Biochemist: Which surface of the target does the binder cover?

Structural biologist: A largely helical face and the loop leading into it, on a plasmid stabilization system protein from Sphaerospermopsis. The binder is a nanobody that reaches it with all three CDR loops. Every effect I describe comes from a model's assessment of the interface, so structures and outcomes are computed, not measured.

Biochemist: Here are the sequences, numbered straight along each chain, without an antibody scheme.

Target: MNIAWTPKSLRSFKRLIRKYPNLRPLIEQTLLQLAEDPFYPSLRTHKLKGELANVWSCSIDYNYRILFEFVENTEDQQEAILLLNLGTHDEVY

Starting nanobody: EVQLVESGGGLVQAGESLRLSCAASGSSFIMAAYGWYRQPPGKQREGVAAIYSLDITEYAESVKGRFAISKANAKNTVYLQMNSLRPEDTAVYYCKVDALVGDYWGQGTQVTVSS

A model of the two together, with the target as the first chain:
Amino acid sequence: MNIAWTPKSLRSFKRLIRKYPNLRPLIEQTLLQLAEDPFYPSLRTHKLKGELANVWSCSIDYNYRILFEFVENTEDQQEAILLLNLGTHDEVY
Amino acid sequence: EVQLVESGGGLVQAGESLRLSCAASGSSFIMAAYGWYRQPPGKQREGVAAIYSLDITEYAESVKGRFAISKANAKNTVYLQMNSLRPEDTAVYYCKVDALVGDYWGQGTQVTVSS
């Protein structure tokens, strides 16, 4: 699947790597795995409940999450993973 | 490694239009966003327009309704259509790519708008 960015998710990514530069390779690996198989076991992907019912979460490491949703690109009808936010548990929820 | 080449700058009169192009070349990889920035004489570089995935766009308030960013994915090229140009739009315009591995900047193209 293709990875799609929002202005918010790009800002969050840049904030994280500025504050914690060692996270960049972990985020890159997580995004590559997410694009290949969003349900790969180490990602611990799960769907959120309540107000965020269409939103999914996966793990970068012990503390950091990626929030995303599955979208369809109407031009080519391919599925994509739309990144909504990245950060700690408290920052993204 | 990504290389960015801007073109389309020049000298025009107020009210006229220009179209800037930015061609990206080098290794293919995940690109998060393309953007146009400008540096007016004696001022700091400022954002002008950005285009994200799924053609999500952002514009500086001073250019909304006059400028339009677009991209041609097959050519790895981003465009900035600049209409109704004003003397205040005079600047060196820079293309930027936000890629997963880092940010890349072009060398800049001069746009001069005379009144």
């Amino acid at each position: 699947m293709n990875i799609a960015w929002t202005p918010k998710s790009l800002r969050s990514f840049k904030r994280l790597i500025r504050k914690y530069p060692n996270l960049r390779p972990l985020i890159e690996q997580t995004l590559l795995q997410l694009a290949e198989d969003p349900f790969y076991p180490s990602l611990r992907t799960h769907k959120l409940k309540g107000e965020l019912a269409n939103v999914w979460s996966c793990s970068i490491d012990y503390n950091y999450r990626i929030l995303f949703e599955f979208v369809e690109n109407t031009e080519d009808q391919q599925e994509a993973i739309l990144l909504l936010n990245l950060g700690t548990h408290d920052e993204v929820y | 490694e990504v290389q960015l080449v801007e073109s389309g700058g020049g000298l025009v009169q107020a009210g006229e239009s220009l179209r800037l192009s930015c061609a990206a070349s080098g290794s293919s990889f995940i690109m998060a966003a393309y953007g146009w920035y400008r540096q007016p004489p004696g001022k700091q570089r400022e954002g002008v327009a950005a285009i994200y995935s799924l053609d999500i766009t952002e514009y500086a308030e001073s250019v909304k309704g006059r400028f339009a960013i677009s991209k041609a994915n097959a050519k790895n090229t981003v465009y900035l259509q600049m209409n109704s140009l004003r003397p205040e739009d005079t600047a060196v315009y820079y293309c930027k790519v936000d890629a997963l591995v880092g940010d890349y900047w072009g060398q800049g193209t001069q746009v001069t708008v005379s009144s």

The first variant combines Y52F and L100I. What happens?

Structural biologist: The binder's Tyr52, in CDR2, rests on target Thr6, Pro7 and Leu10. Its Leu100, in CDR3, lies against target Trp5, Phe13, Glu28 and Leu31, with a backbone hydrogen bond to Arg24. The pair is predicted to strengthen binding, and both edits are kept. The new residues retain those partners. Elsewhere, binder Ile30 meets target Leu32, binder Leu54 leaves target Asn73, and binder Asp55 is no longer near the like-charged target Glu75. Better packing or less repulsion could be responsible, but this variant cannot separate the edits.

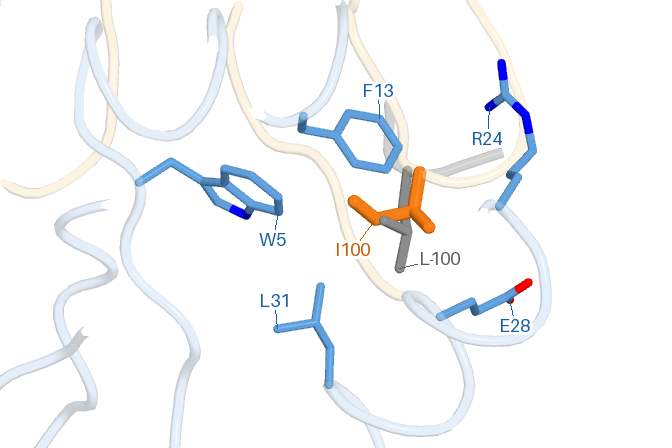
L100I beside target Trp5, Phe13, Arg24, Glu28 and Leu31, with the old side chain gray, the new one orange and target residues blue. Dashes in these pictures mark polar contacts in a single prediction; the text counts only contacts that most of the models share.

Biochemist: What about A32M, in CDR1?

Structural biologist: Ala32 touches target Trp5 and Leu10. Methionine is predicted to strengthen binding, so it joins the best design so far. It keeps both contacts and reaches target Phe13, although binder Ile100 loses target Leu31. The longer, flexible side chain probably fills hydrophobic space that alanine leaves empty.

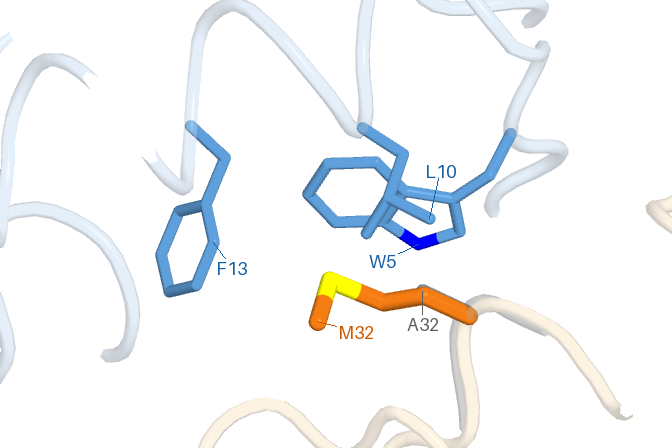
A32M with target Trp5, Leu10 and Phe13.

Biochemist: And V101Y?

Structural biologist: Val101, in CDR3, hydrogen-bonds through its backbone to target Arg24. Predicted binding stays about the same, so valine remains. Tyrosine gives up that bond but lies against target Glu28 and hydrogen-bonds to it, while binder Phe29 meets target Leu31 and Leu32. The gains and the loss may cancel.

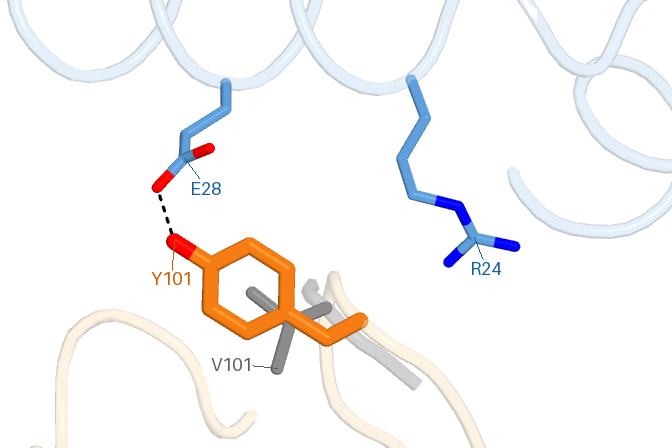
V101Y with target Arg24 and Glu28.

Biochemist: How do S53I and D98P fare together?

Structural biologist: Ser53, in CDR2, sits against target Ala4 and Trp5, bonding to the Trp5 backbone through both its own backbone and its hydroxyl. Asp98, in CDR3, contacts target Leu10 and forms a salt bridge with Lys14. This variant is predicted to weaken binding greatly and is dropped. The model cannot place it reliably, so there are no new contacts to read. Losing the hydroxyl, losing the charge or constraining CDR3 with proline could each contribute.

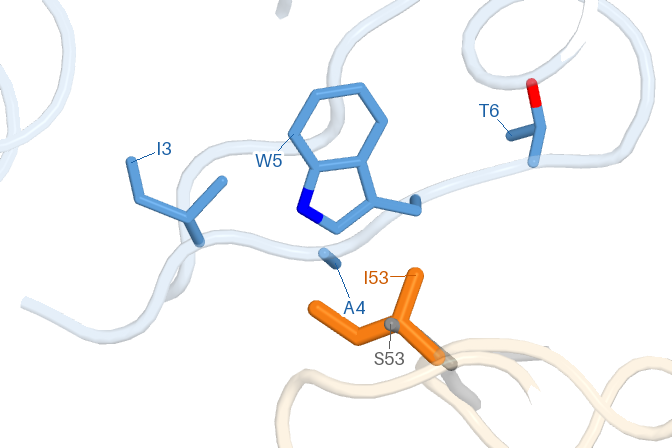
S53I laid onto the earlier design's pose, with target Ile3, Ala4, Trp5 and Thr6.

Biochemist: What does E58I do?

Structural biologist: Glu58, by CDR2, leans on target Pro7 and pairs with Arg11. The edit makes no real difference to predicted binding and is not kept. Isoleucine only grazes Pro7, while binder Phe52 picks up target Trp5. That salt bridge seems dispensable, perhaps because water competes for both charges.

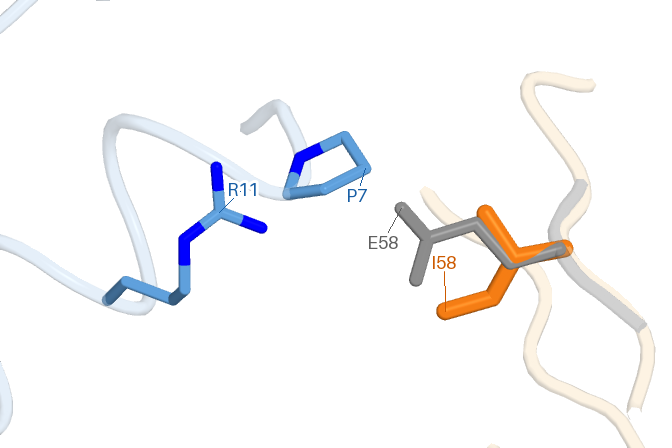
E58I with target Pro7 and Arg11.

Biochemist: Suppose A99Q comes with I100W, both in CDR3.

Structural biologist: Ala99 just brushes target Arg24. Ile100 contacts target Phe13 and Glu28, and its backbone bonds to Arg24. Together the edits are predicted to weaken binding sharply, and neither is retained. Gln99 finds no lasting partner. Trp100 keeps the backbone bond and spreads over target Trp5, Phe13, Arg24, Ile27, Glu28 and Leu31, but binder Val101 loses its own bond to Arg24. The big ring may displace the loop, though glutamine could also be at fault. Touching more residues need not mean a better fit.

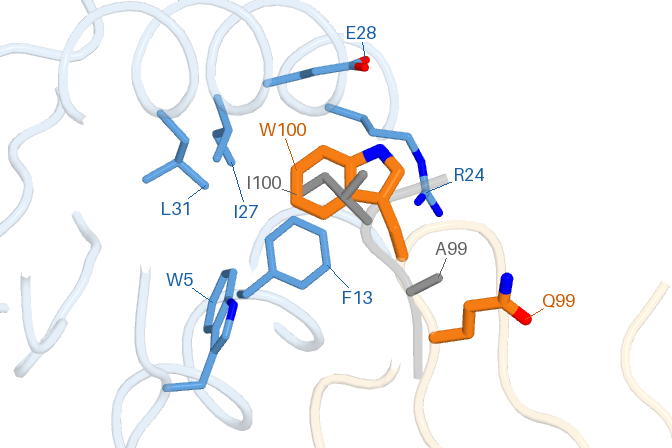
I100W and A99Q with target Trp5, Phe13, Arg24, Ile27, Glu28 and Leu31.

Biochemist: What comes of L54S, in CDR2?

Structural biologist: Leu54 makes only glancing contact with target Ala4, Val71, Asn73 and Leu82. Serine is predicted to strengthen binding and is carried forward. Both its backbone and its hydroxyl bond to the backbone of target Trp5. Binder Ser53 gives up its backbone bond and its packing there but keeps its hydroxyl bond, and binder Ile56 gains target Thr6. A small polar residue apparently suits this exposed target backbone better than a loosely packed hydrophobic one.

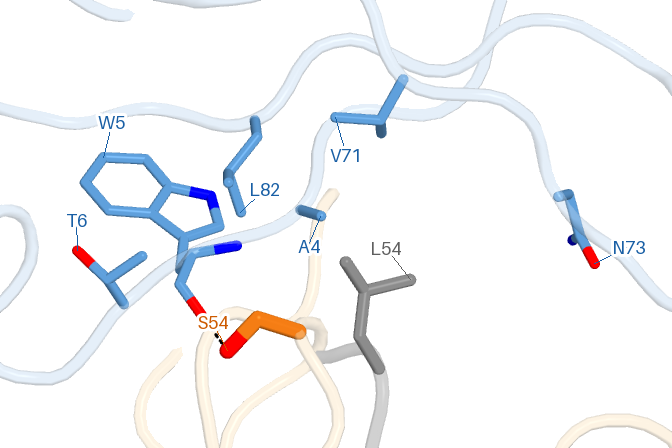
L54S with target Ala4, Trp5, Thr6, Val71, Asn73 and Leu82.

Biochemist: And M32Y?

Structural biologist: Met32 nestles against target Trp5, Leu10 and Phe13. Tyrosine is predicted to weaken binding severely, so methionine stays. No dependable arrangement of the complex emerges. My inference is that a broad, rigid ring cannot fit where methionine bends into place.

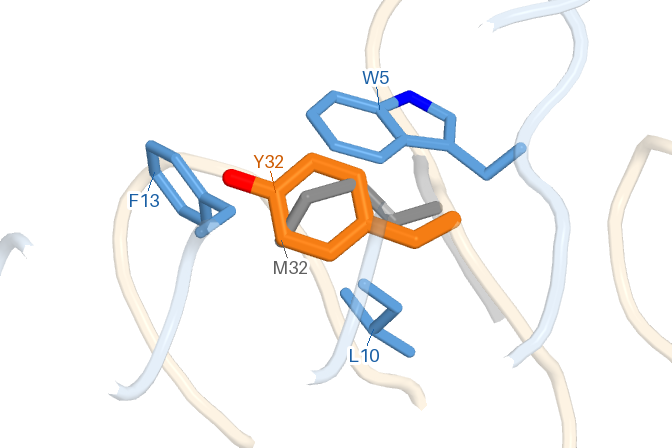
M32Y with target Trp5, Leu10 and Phe13.

Biochemist: What is the result for S53Y?

Structural biologist: Ser53 now contributes its hydroxyl bond to the backbone of target Trp5. This edit, too, is predicted to weaken binding greatly and is set aside. Tyrosine lies against target Ala4 without making that bond. Its hydroxyl is probably too far from the binder's main chain to stand in for serine's.

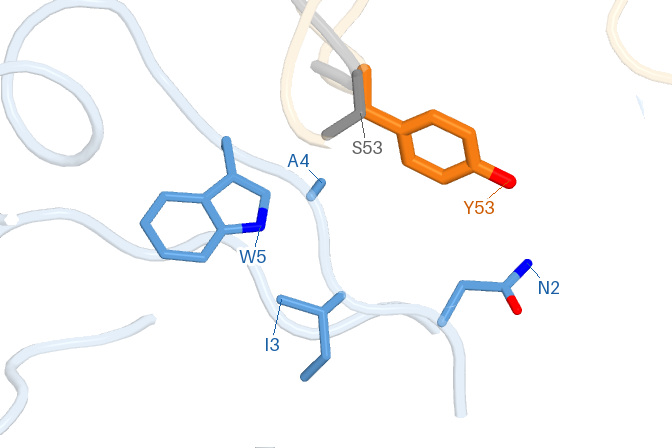
S53Y with target Asn2, Ile3, Ala4 and Trp5.

Biochemist: And S53M at the same position?

Structural biologist: It replaces the same serine, bonded to target Trp5. Methionine is predicted to weaken binding, though less than tyrosine, and serine stays. It only skims target Ile3, Ala4 and Trp5. Flexibility may ease the crowding, but nothing replaces the hydrogen bond.

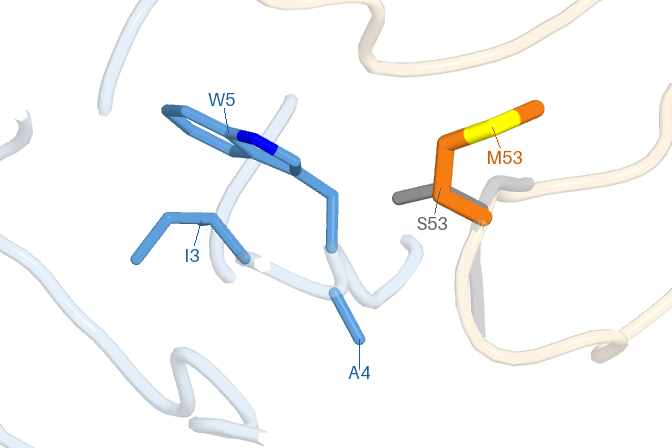
S53M with target Ile3, Ala4 and Trp5.

Biochemist: How does M32F compare with the best design so far?

Structural biologist: Again the residue replaced is the methionine on target Trp5, Leu10 and Phe13. Phenylalanine is predicted to weaken binding substantially and is discarded. It touches the same residues, but binder Ile100 loses target Trp5, binder Ile30 gains it, and binder Phe29 meets target Leu32. The ring may force its neighbours to rearrange. Since both aromatics fare badly, shape looks a likelier problem than tyrosine's hydroxyl.

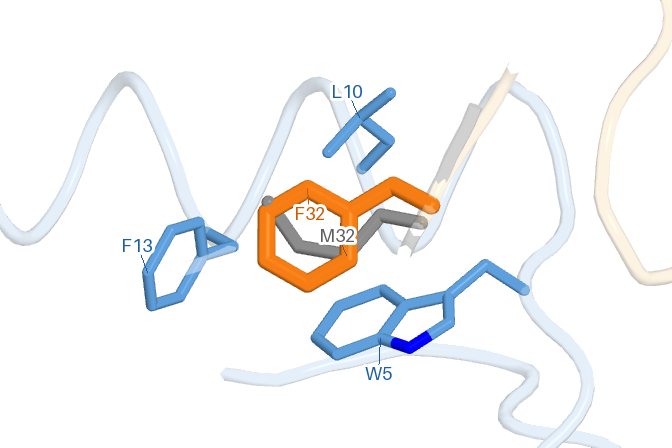
M32F with target Trp5, Leu10 and Phe13.

Biochemist: What about F52Y, which restores the starting residue?

Structural biologist: Phe52 covers target Thr6, Pro7 and Leu10. Predicted binding is essentially unchanged, and phenylalanine is retained. Tyrosine covers the same patch, and binder Ser54 adds contact with target Ala4. The hydroxyl seems unimportant, which suggests that L100I drove the first variant's gain, although the surrounding design has since changed.

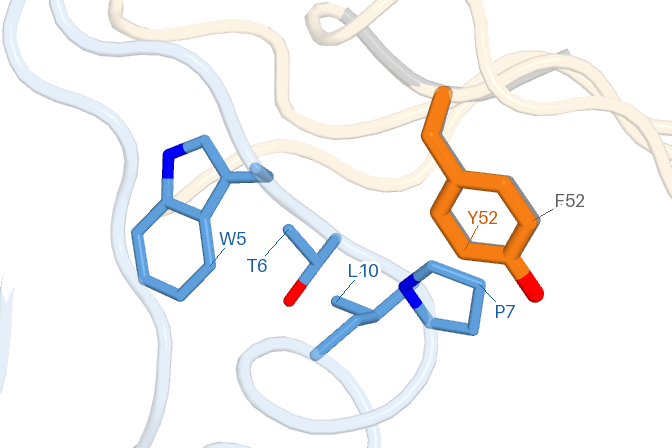
F52Y with target Trp5, Thr6, Pro7 and Leu10.

Biochemist: And D55G with I56N, both in CDR2?

Structural biologist: Asp55 has no persistent target contact, while Ile56 rests on target Thr6 and Pro7. The pair leaves predicted binding about level and is not adopted. Gly55 has no steady partner either, and Asn56 keeps only Pro7. These positions appear tolerant, unless the edits offset each other.

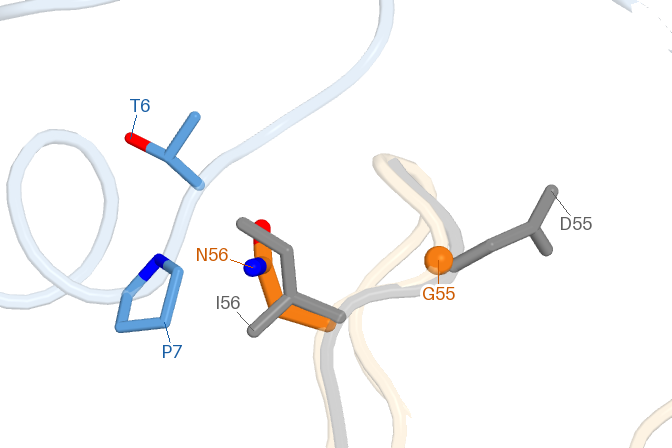
I56N and D55G with target Thr6 and Pro7.

Biochemist: What happens with F52I plus I56F?

Structural biologist: Both old residues touch target Thr6 and Pro7, and Phe52 also reaches Leu10. The swap is predicted to weaken binding greatly, so it is left behind. Ile52 contacts target Trp5, Pro7 and Leu10, and Phe56 only Pro7, so both lose Thr6. Binder Glu58 also leaves target Pro7, and binder Asp98 stops packing against target Leu10 and Lys14. Moving the ring may tilt the nanobody, but neither edit can be blamed alone.

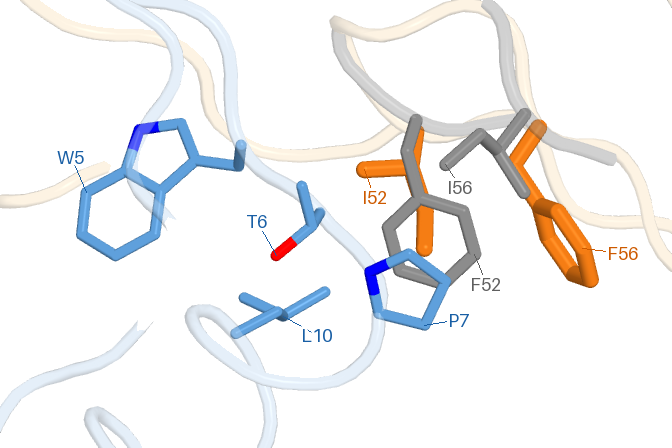
F52I and I56F with target Trp5, Thr6, Pro7 and Leu10.

Biochemist: How about S54P with D98G?

Structural biologist: Ser54 hydrogen-bonds to the backbone of target Trp5, and Asp98 lies against target Leu10 and Lys14, forming a salt bridge with the lysine. The combination is predicted to weaken binding drastically and is dropped. Its placement on the target is too uncertain to interpret. Proline has neither a backbone NH nor a hydroxyl, and glycine removes the charge, so either could matter.

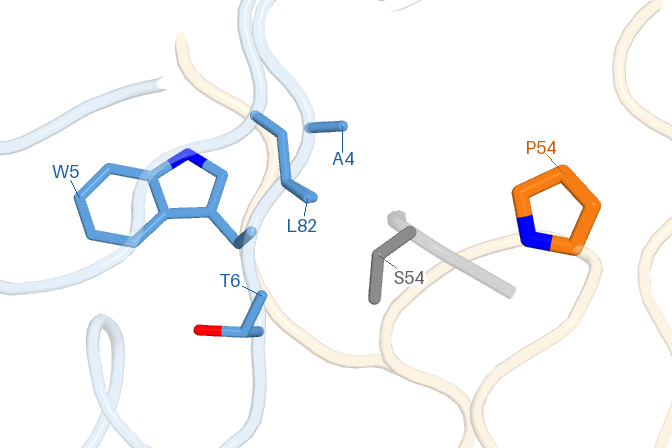
S54P laid onto the earlier design's pose, with target Ala4, Trp5, Thr6 and Leu82.

Biochemist: And S54G alone?

Structural biologist: Ser54 holds target Trp5 through both backbone and side chain. Glycine is predicted to weaken binding by a wide margin, so serine remains. The bond between backbones survives, but the hydroxyl bond is gone. That loss probably matters, and since the earlier leucine also lacked a hydroxyl, glycine's extra flexibility may add to the cost.

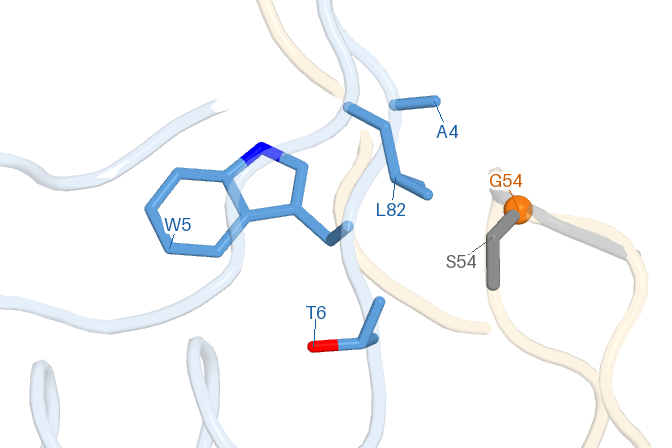
S54G with target Ala4, Trp5, Thr6 and Leu82.

Biochemist: What does S53D give?

Structural biologist: Ser53 offers its hydroxyl to the backbone of target Trp5. Aspartate is predicted to weaken binding heavily and is not kept. It still bonds to that backbone and presses against target Ala4 and Trp5, but binder Ser54 loses its backbone bond to Trp5. A hydrogen bond alone seems insufficient here, since a larger, charged group may disturb the neighbouring residue and is costly to strip of water.

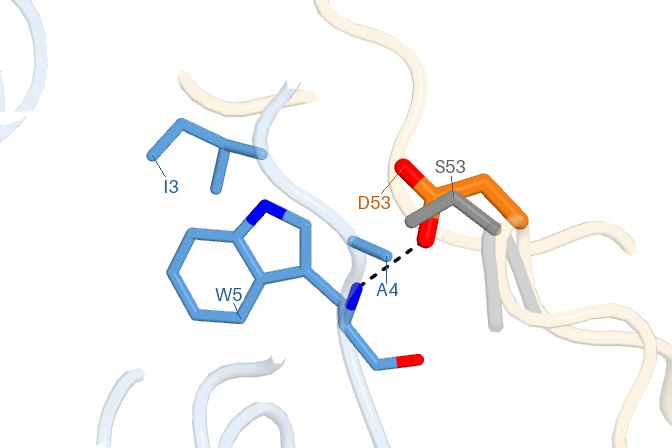
S53D with target Ile3, Ala4 and Trp5.

Biochemist: And S53Y together with E58M?

Structural biologist: Ser53 bonds to target Trp5, and Glu58 rests on target Pro7. This variant is predicted to weaken binding greatly, and both edits are dropped. Tyr53 again trades the bond for contact with target Ala4, while Met58 stays on Pro7. S53Y alone gives a similar predicted loss, so it probably explains this one.

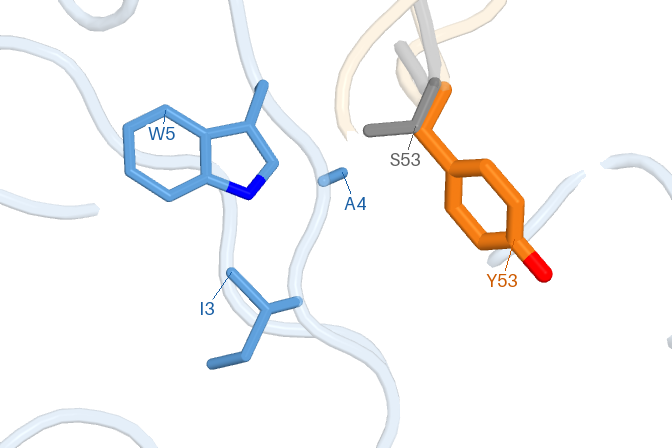
S53Y with target Ile3, Ala4 and Trp5.

Biochemist: Which design is best overall?

Structural biologist: The one carrying A32M, Y52F, L54S and L100I. Its interface is modelled with confidence, and it is predicted to bind far more strongly than the starting nanobody.

Final design: EVQLVESGGGLVQAGESLRLSCAASGSSFIMMAYGWYRQPPGKQREGVAAIFSSDITEYAESVKGRFAISKANAKNTVYLQMNSLRPEDTAVYYCKVDAIVGDYWGQGTQVTVSS

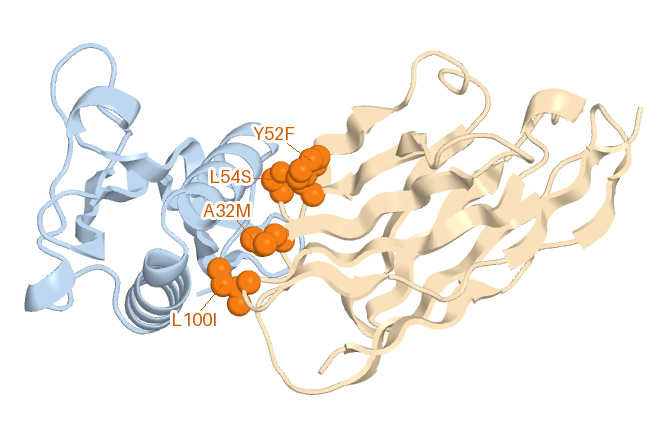
The whole final complex, with the target pale blue, the binder pale orange and side chains that differ from the start as orange spheres.

Biochemist: So what does this target want from a binder?

Structural biologist: The predictions favor fitted hydrophobic packing beside precise hydrogen bonds. On the patch around target Trp5, Leu10 and Phe13, they favor flexible methionine at binder position 32 and isoleucine at 100. Either phenylalanine or tyrosine at binder 52 covers target Thr6, Pro7 and Leu10. The backbone of target Trp5 is best met by small, neutral serines at binder 53 and 54.

The favored design also keeps binder Asp98 and Asp103 paired with target Lys14, although no single edit tests their worth. Binder positions 55, 58 and 101 look more forgiving, and 56 accepts asparagine alongside glycine at 55. The predictions argue against aromatic rings at 32, larger or charged residues at 53, and glycine at 54. With less certainty, because they appear only in pairs, they also disfavor tryptophan at 100, moving the ring from 52 to 56, and proline at 54 or 98.